The target was small ubiquitin-related modifier 3-like, from Euteleostomi.

Target sequence: MSEDKPKEGVKTENDHINLKVAGQDGSVVQFKIKRHTPLSKLMKAYCERQGLSIRQIRFRFDGQPINETDTPAQLEMEDEDTIDVFQQQTGGSC

Starting nanobody, numbered sequentially along its chain: QVQLQESGGGLVQAGGSLRLSCTTSGFLASIREYSWFRQAPGEEREFVGAISDVYDIEYYADSVKGRFTISRDNAKNTFYLQMNSLKTEDTAVYYCAAYGYDRRLGGYYRYWGQGTQVTVSS

All structures and changes in binding were predicted by computation, and none was checked by measurement.

The first candidate, Glu58→Asp in the binder's CDR2 loop, ranked lower than the starting design. The edit kept the negative charge on a shorter side chain, but neither design could be placed reliably on the target, so no contact explained the loss.

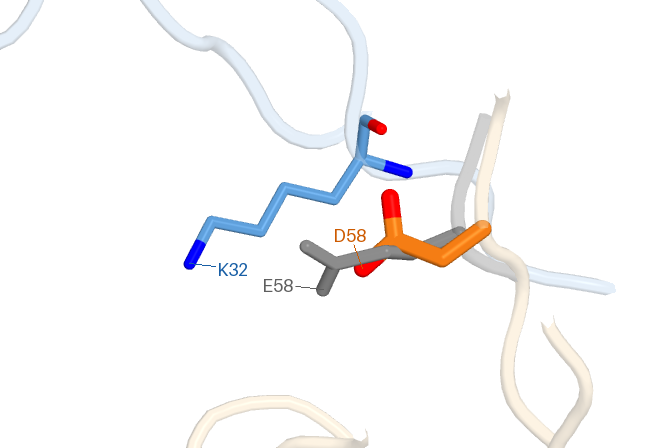
Glu58→Asp is shown with target Lys32, with the old side chain in gray, the new one in orange and the target in blue. Dashes in these pictures mark polar contacts in a single prediction; the text goes by what most predictions agree on, which may be fewer bonds.

Arg32→Gln + Tyr55→Phe + Glu58→Asp + Tyr59→Glu was predicted to bind worse than the start. CDR1 lost a positive charge and CDR2 gained a negative one. The binding geometry remained uncertain, and no single edit could be blamed.

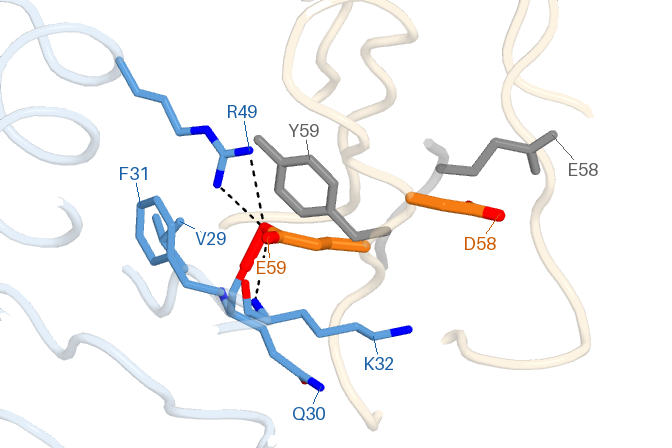
Tyr59→Glu and Glu58→Asp appear with target Val29, Phe31, Lys32 and Arg49, the old binder overlaid on the new pose.

With Ile57→Val in CDR2, predicted affinity rose sharply, and this candidate became the best design so far. The nanobody now had a well-defined placement, with its Val57 against Phe31 and Ile33 on a target strand. Both side chains are hydrophobic and β-branched, but valine is one carbon smaller and probably fitted this nonpolar patch more easily.

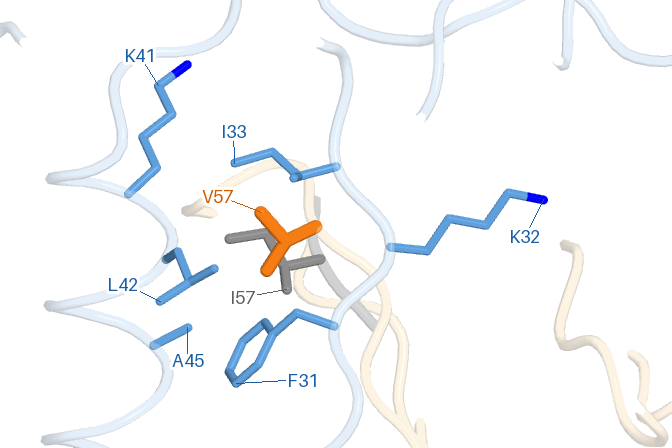
Ile57→Val is shown among target Phe31, Ile33, Leu42 and Ala45.

Tyr55→Met in CDR2 ranked far lower than the Val57 design. The tyrosine had rested against Lys41, Lys44 and Ala45 of the target helix, whereas the variant had no dependable placement. A broad ring can cover alanine and the hydrocarbon stems of lysines, a role that flexible methionine apparently could not fill.

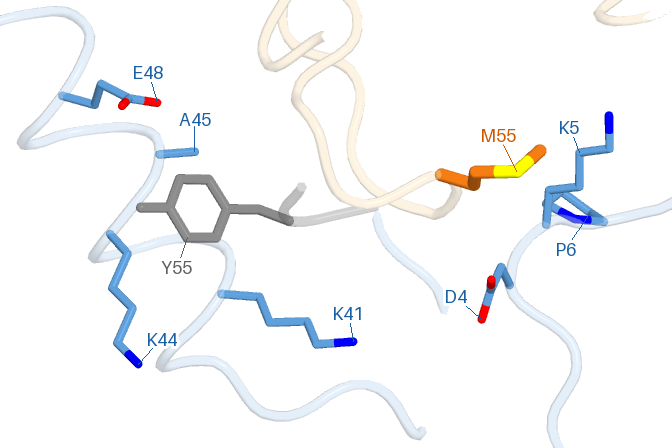
Tyr55→Met is overlaid on the earlier pose beside target Lys41, Lys44 and Ala45.

The calculation strongly disfavored Arg32→His + Tyr55→Leu + Asp56→Thr + Tyr99→Asp. Binder Arg32 had formed a salt bridge with target Glu48, while binder Asp56 and Tyr99 had grazed target Lys41 and Glu48, respectively. The variant could not be positioned with confidence. Losing both the bridging arginine and the ring at 55 was a plausible cause, and the new CDR3 acid may also have repelled Glu48.

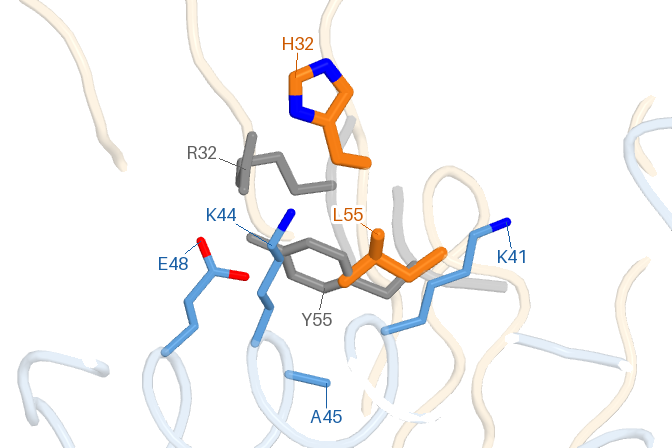
Tyr55→Leu and Arg32→His are superimposed on the earlier pose near target Lys41, Lys44, Ala45 and Glu48.

Arg32→Leu + Tyr55→Pro + Val57→Glu + Tyr59→His was predicted to bind far worse, and its orientation was unresolved. All four positions had made contacts, including binder Tyr59, which had lain across target Val29, Phe31 and Arg49. A charge at 57 would suit the nonpolar patch poorly, although its cost could not be separated from the others.

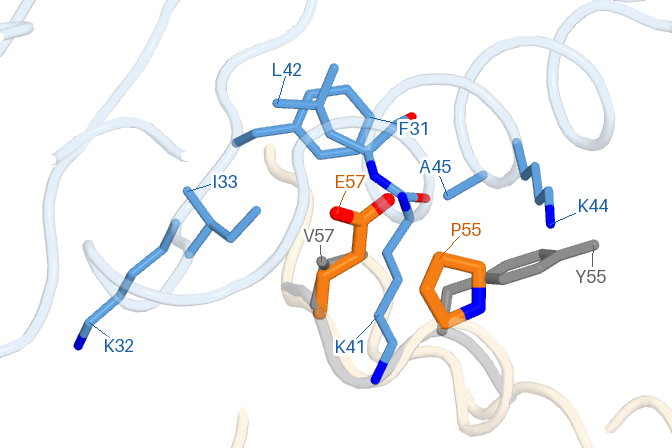
Val57→Glu and Tyr55→Pro are overlaid on the earlier pose with target Phe31, Ile33, Lys41 and Lys44.

Ala29→Ser + Asp53→Glu + Glu58→Asp + Tyr108→Leu left predicted affinity essentially unchanged and was not kept. Binder positions 29, 53 and 108 made no lasting contact before or after. Asp58 retained the backbone hydrogen bond to target Lys32 but lost glutamate's packing against it. Elsewhere, binder Lys65 lost contact with target Gln30, and binder Arg110 approached target Arg49.

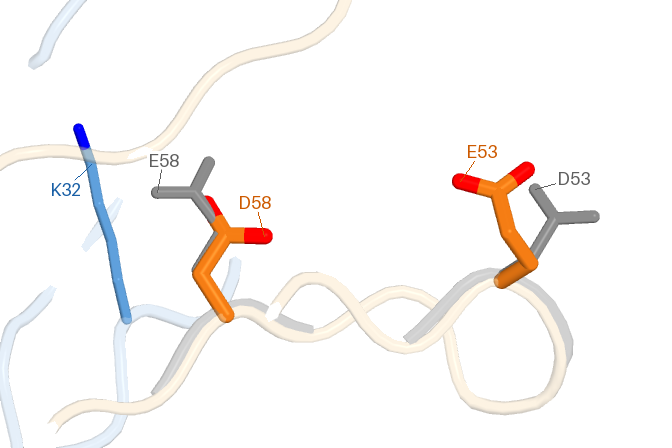
Glu58→Asp and Asp53→Glu are shown with target Lys32.

For Arg32→Tyr + Tyr55→Leu + Asp56→Arg + Tyr59→Leu, predicted affinity fell steeply, and no reliable complex emerged. The binder gave up its salt-bridging arginine and two interface rings, which the leucines may have replaced poorly. The edits also put a positive charge at a position that had bordered target Lys41.

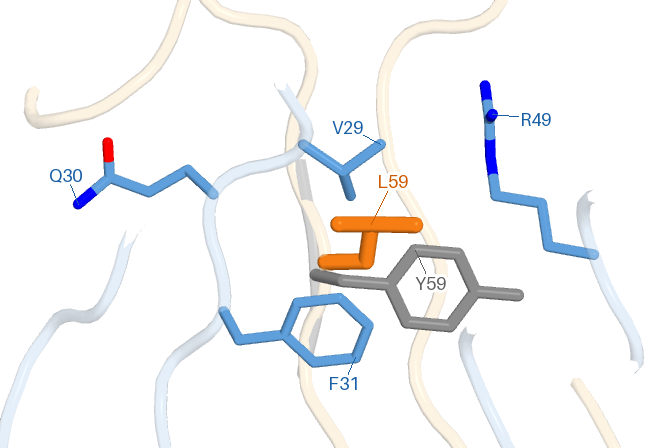
Tyr59→Leu is superimposed on the earlier pose beside target Val29, Gln30, Phe31 and Arg49.

Arg32→His alone ranked lower than the best design so far. The salt bridge from CDR1 to target Glu48 disappeared, and histidine made no persistent contact in its place. Being shorter and mostly uncharged at neutral pH, it probably lacked both the reach and the charge for this pairing.

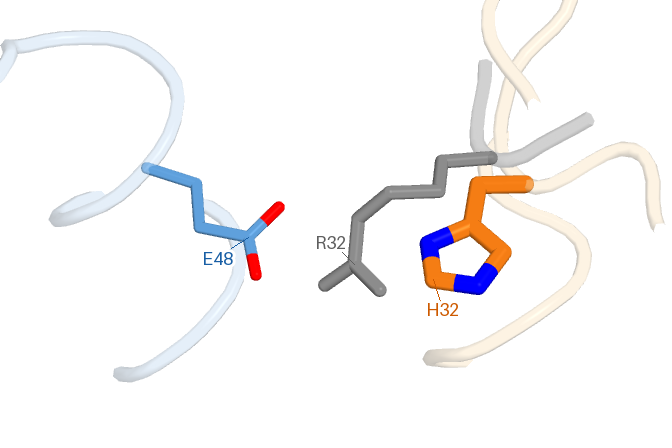
Arg32→His is shown with target Glu48.

Glu58→Lys was computed to be highly unfavorable. The glutamate had lain against target Lys32 and shared a backbone hydrogen bond with it, but the variant had no clear placement. Lysine has the same backbone groups, so the likely fault was its positive side chain facing another lysine.

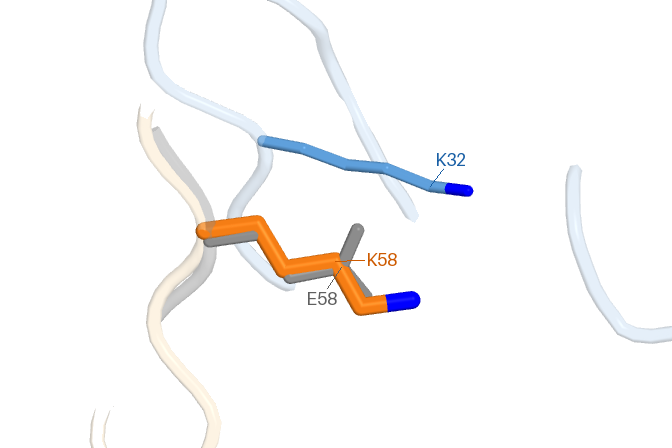
Glu58→Lys is overlaid on the earlier pose next to target Lys32.

Arg32→Gln + Tyr55→Gly + Asp56→Phe + Tyr59→Phe ranked far lower, and its contacts could not be assigned. Phenylalanine preserved the ring at binder position 59, but glycine left no side chain to cover the target helix, and glutamine offered no charge to target Glu48. Those losses could have accounted for the result, leaving the value of the Tyr59 hydroxyl unknown.

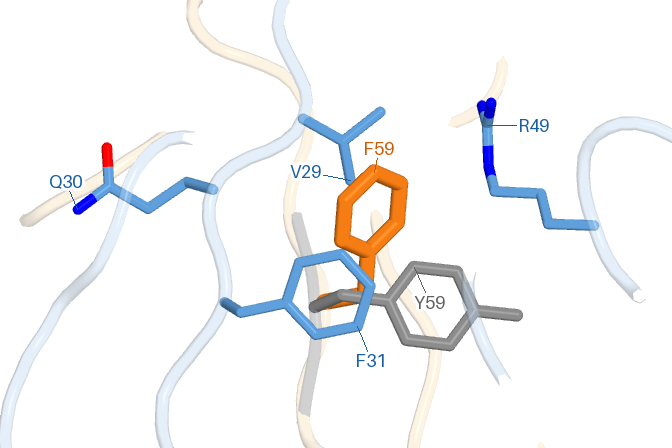
Tyr59→Phe is superimposed on the earlier pose with target Val29, Gln30, Phe31 and Arg49.

Asp53→Leu in CDR2 was predicted to bind better and joined Val57 in the best design so far. Neither residue touched the target consistently. The only new contact brought binder Arg110 near the similarly charged target Arg49, which did not explain a gain. An indirect effect on the loop carrying Tyr55 and Val57 was possible.

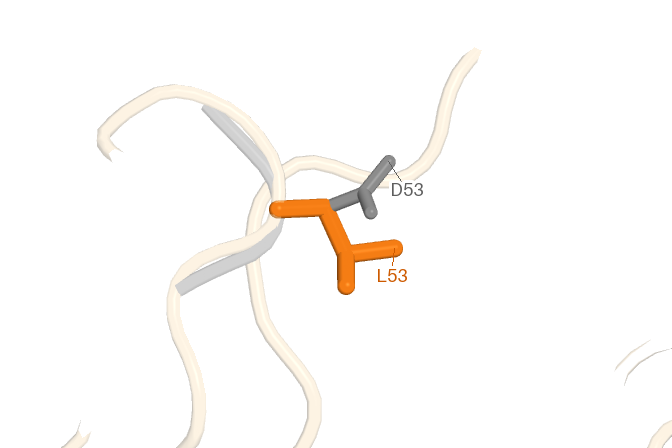
Asp53→Leu is shown with no target residue close enough to draw.

Tyr55→Glu was strongly disfavored relative to the Leu53 design. An acid might have been expected to pair with target Lys41 or Lys44, yet the binder lost its defined position. Together with the methionine result, this suggested that the helix called for a broad packing surface that neither opposite charge nor a flexible hydrophobic chain could replace.

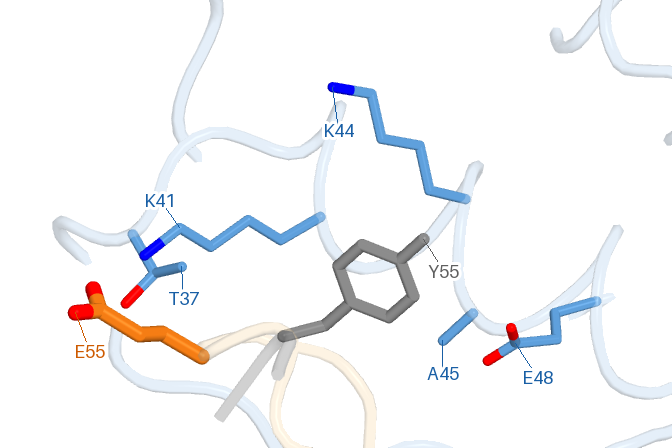
Tyr55→Glu is overlaid on the earlier pose near target Lys41, Lys44, Ala45 and Glu48.

Predicted affinity fell greatly with Leu28→Ile + Glu33→His + Gly107→Arg + Tyr108→Asn. None of these CDR1 and CDR3 residues had held a stable contact with the target, yet the variant could not be placed reliably. The contacts offered no explanation, though altered loop shapes may have contributed.

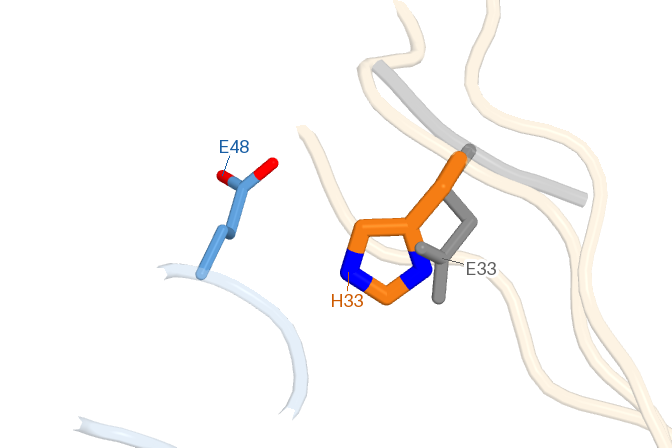
Glu33→His is shown with target Glu48.

Leu28→Pro + Leu53→Asp + Val57→Ile + Glu58→Asp ranked far lower and gave no trustworthy geometry. It reversed both retained edits, including the valine against target Phe31 and Ile33. It also shortened the side chain beside target Lys32 and put a rigid proline into CDR1, so several effects may have added together.

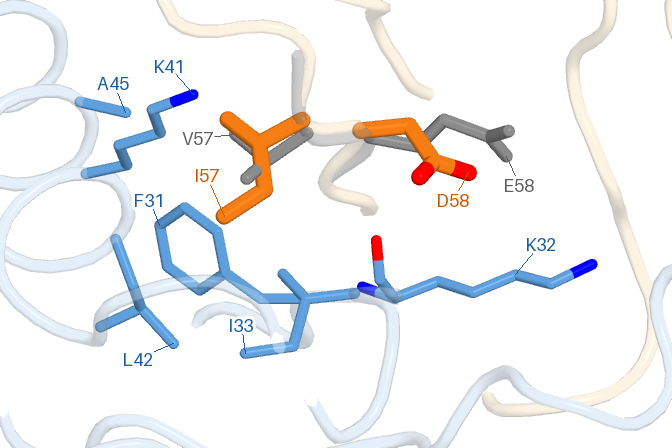
Val57→Ile and Glu58→Asp appear with target Phe31, Lys32, Ile33 and Ala45.

Val57→Ile by itself was computed to be unfavorable. With Leu53 present, the binder kept a defined placement, and isoleucine touched target Ala45 as well as Phe31 and Ile33. Binder Arg110 also left the vicinity of target Arg49. Despite these apparent advantages, valine was again preferred, suggesting that fit at this position mattered more than added contact.

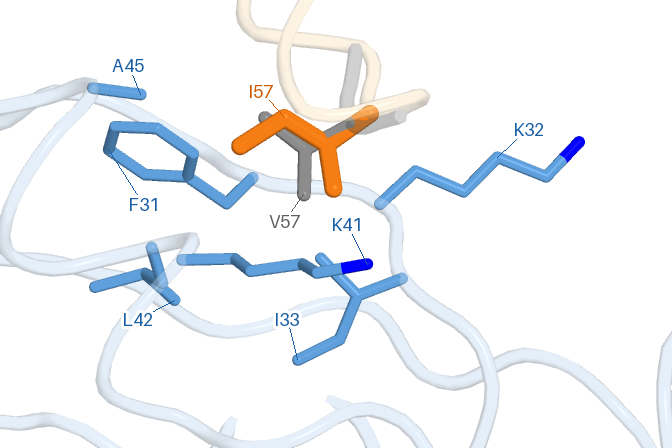
Val57→Ile is shown among target Phe31, Ile33, Leu42 and Ala45.

The calculation favored Ser30→Gly + Glu33→Asp + Arg103→Pro + Arg110→Gln, and all four edits were carried forward. Binder positions 30, 33 and 103 had no sustained target contact in either design. In CDR3, Arg110 had sat close to target Arg49, whereas neutral Gln110 made no regular contact. Relief of charge repulsion was a reasonable inference, but no candidate isolated that edit.

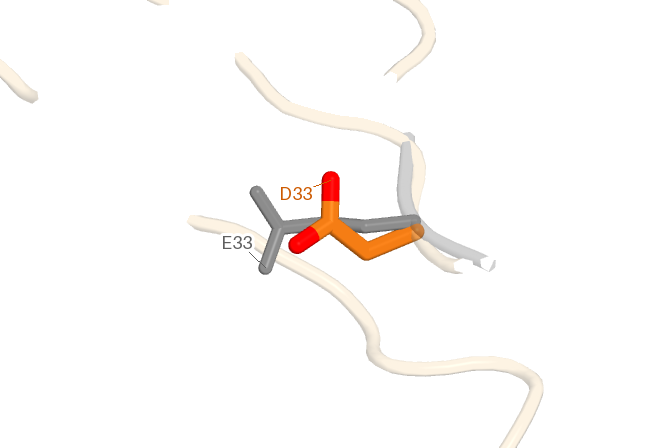
Glu33→Asp is shown with no target residue near enough to include.

Gly30→Ser + Asp33→Gln + Glu58→Asp + Gln110→Tyr was predicted to bind much worse than the best design so far. Binder Asp58 kept both the backbone hydrogen bond and the packing with target Lys32, and the other edited positions still made no lasting contact. The contacts therefore left this loss unexplained.

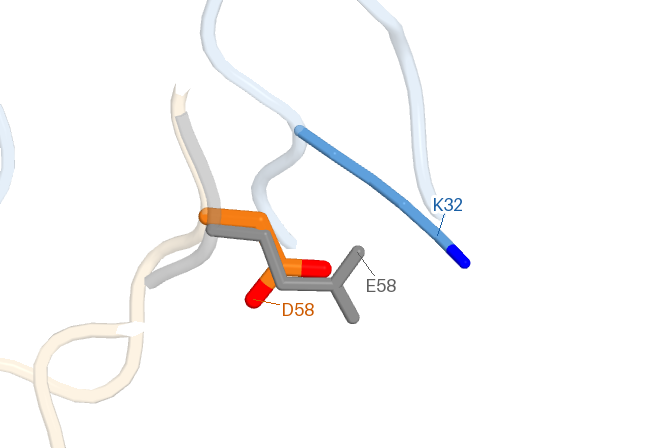
Glu58→Asp is shown beside target Lys32.

The best design overall carried Ser30→Gly + Glu33→Asp + Asp53→Leu + Ile57→Val + Arg103→Pro + Arg110→Gln. It ranked far higher than the start, and its interface was predicted with moderate confidence.

Final sequence: QVQLQESGGGLVQAGGSLRLSCTTSGFLAGIRDYSWFRQAPGEEREFVGAISLVYDVEYYADSVKGRFTISRDNAKNTFYLQMNSLKTEDTAVYYCAAYGYDPRLGGYYQYWGQGTQVTVSS

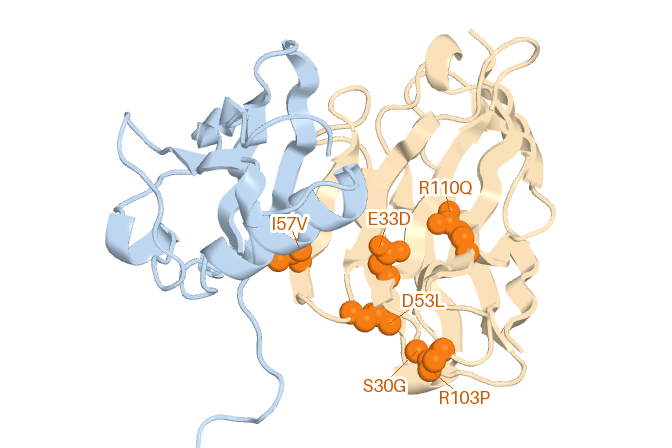
The final complex shows the target in pale blue and the binder in pale orange, with side chains that differ from the start as orange spheres.

Against this target, the predictions favored a binder whose CDR2 engaged both a strand and the neighboring helix. Position 55 did best with tyrosine against target Lys41, Lys44 and Ala45, and position 57 with compact valine against target Phe31 and Ile33. Position 58 favored glutamate beside target Lys32; aspartate was tolerated in one combination but never appeared in an improved candidate. In CDR1, the long, positive Arg32 paired with target Glu48. Binder Tyr59 covered target Val29, Phe31 and Arg49, although it was never edited alone.

Further modelled contacts, not tested individually, completed the interface. Binder Tyr60 formed a backbone hydrogen bond with target Gln30, and binder Phe47, Asp62, Lys65 and Tyr99 lay against target Arg49, Val28, Gln30 and Glu48, respectively. Outside the direct contacts, the calculation favored binder Leu53 and a group of edits that included a neutral residue at 110.

The predictions argued against replacing the binder's ring at 55 with a flexible or acidic side chain, enlarging Val57 to isoleucine, reversing the charge at 58, or giving up the salt bridge at 32.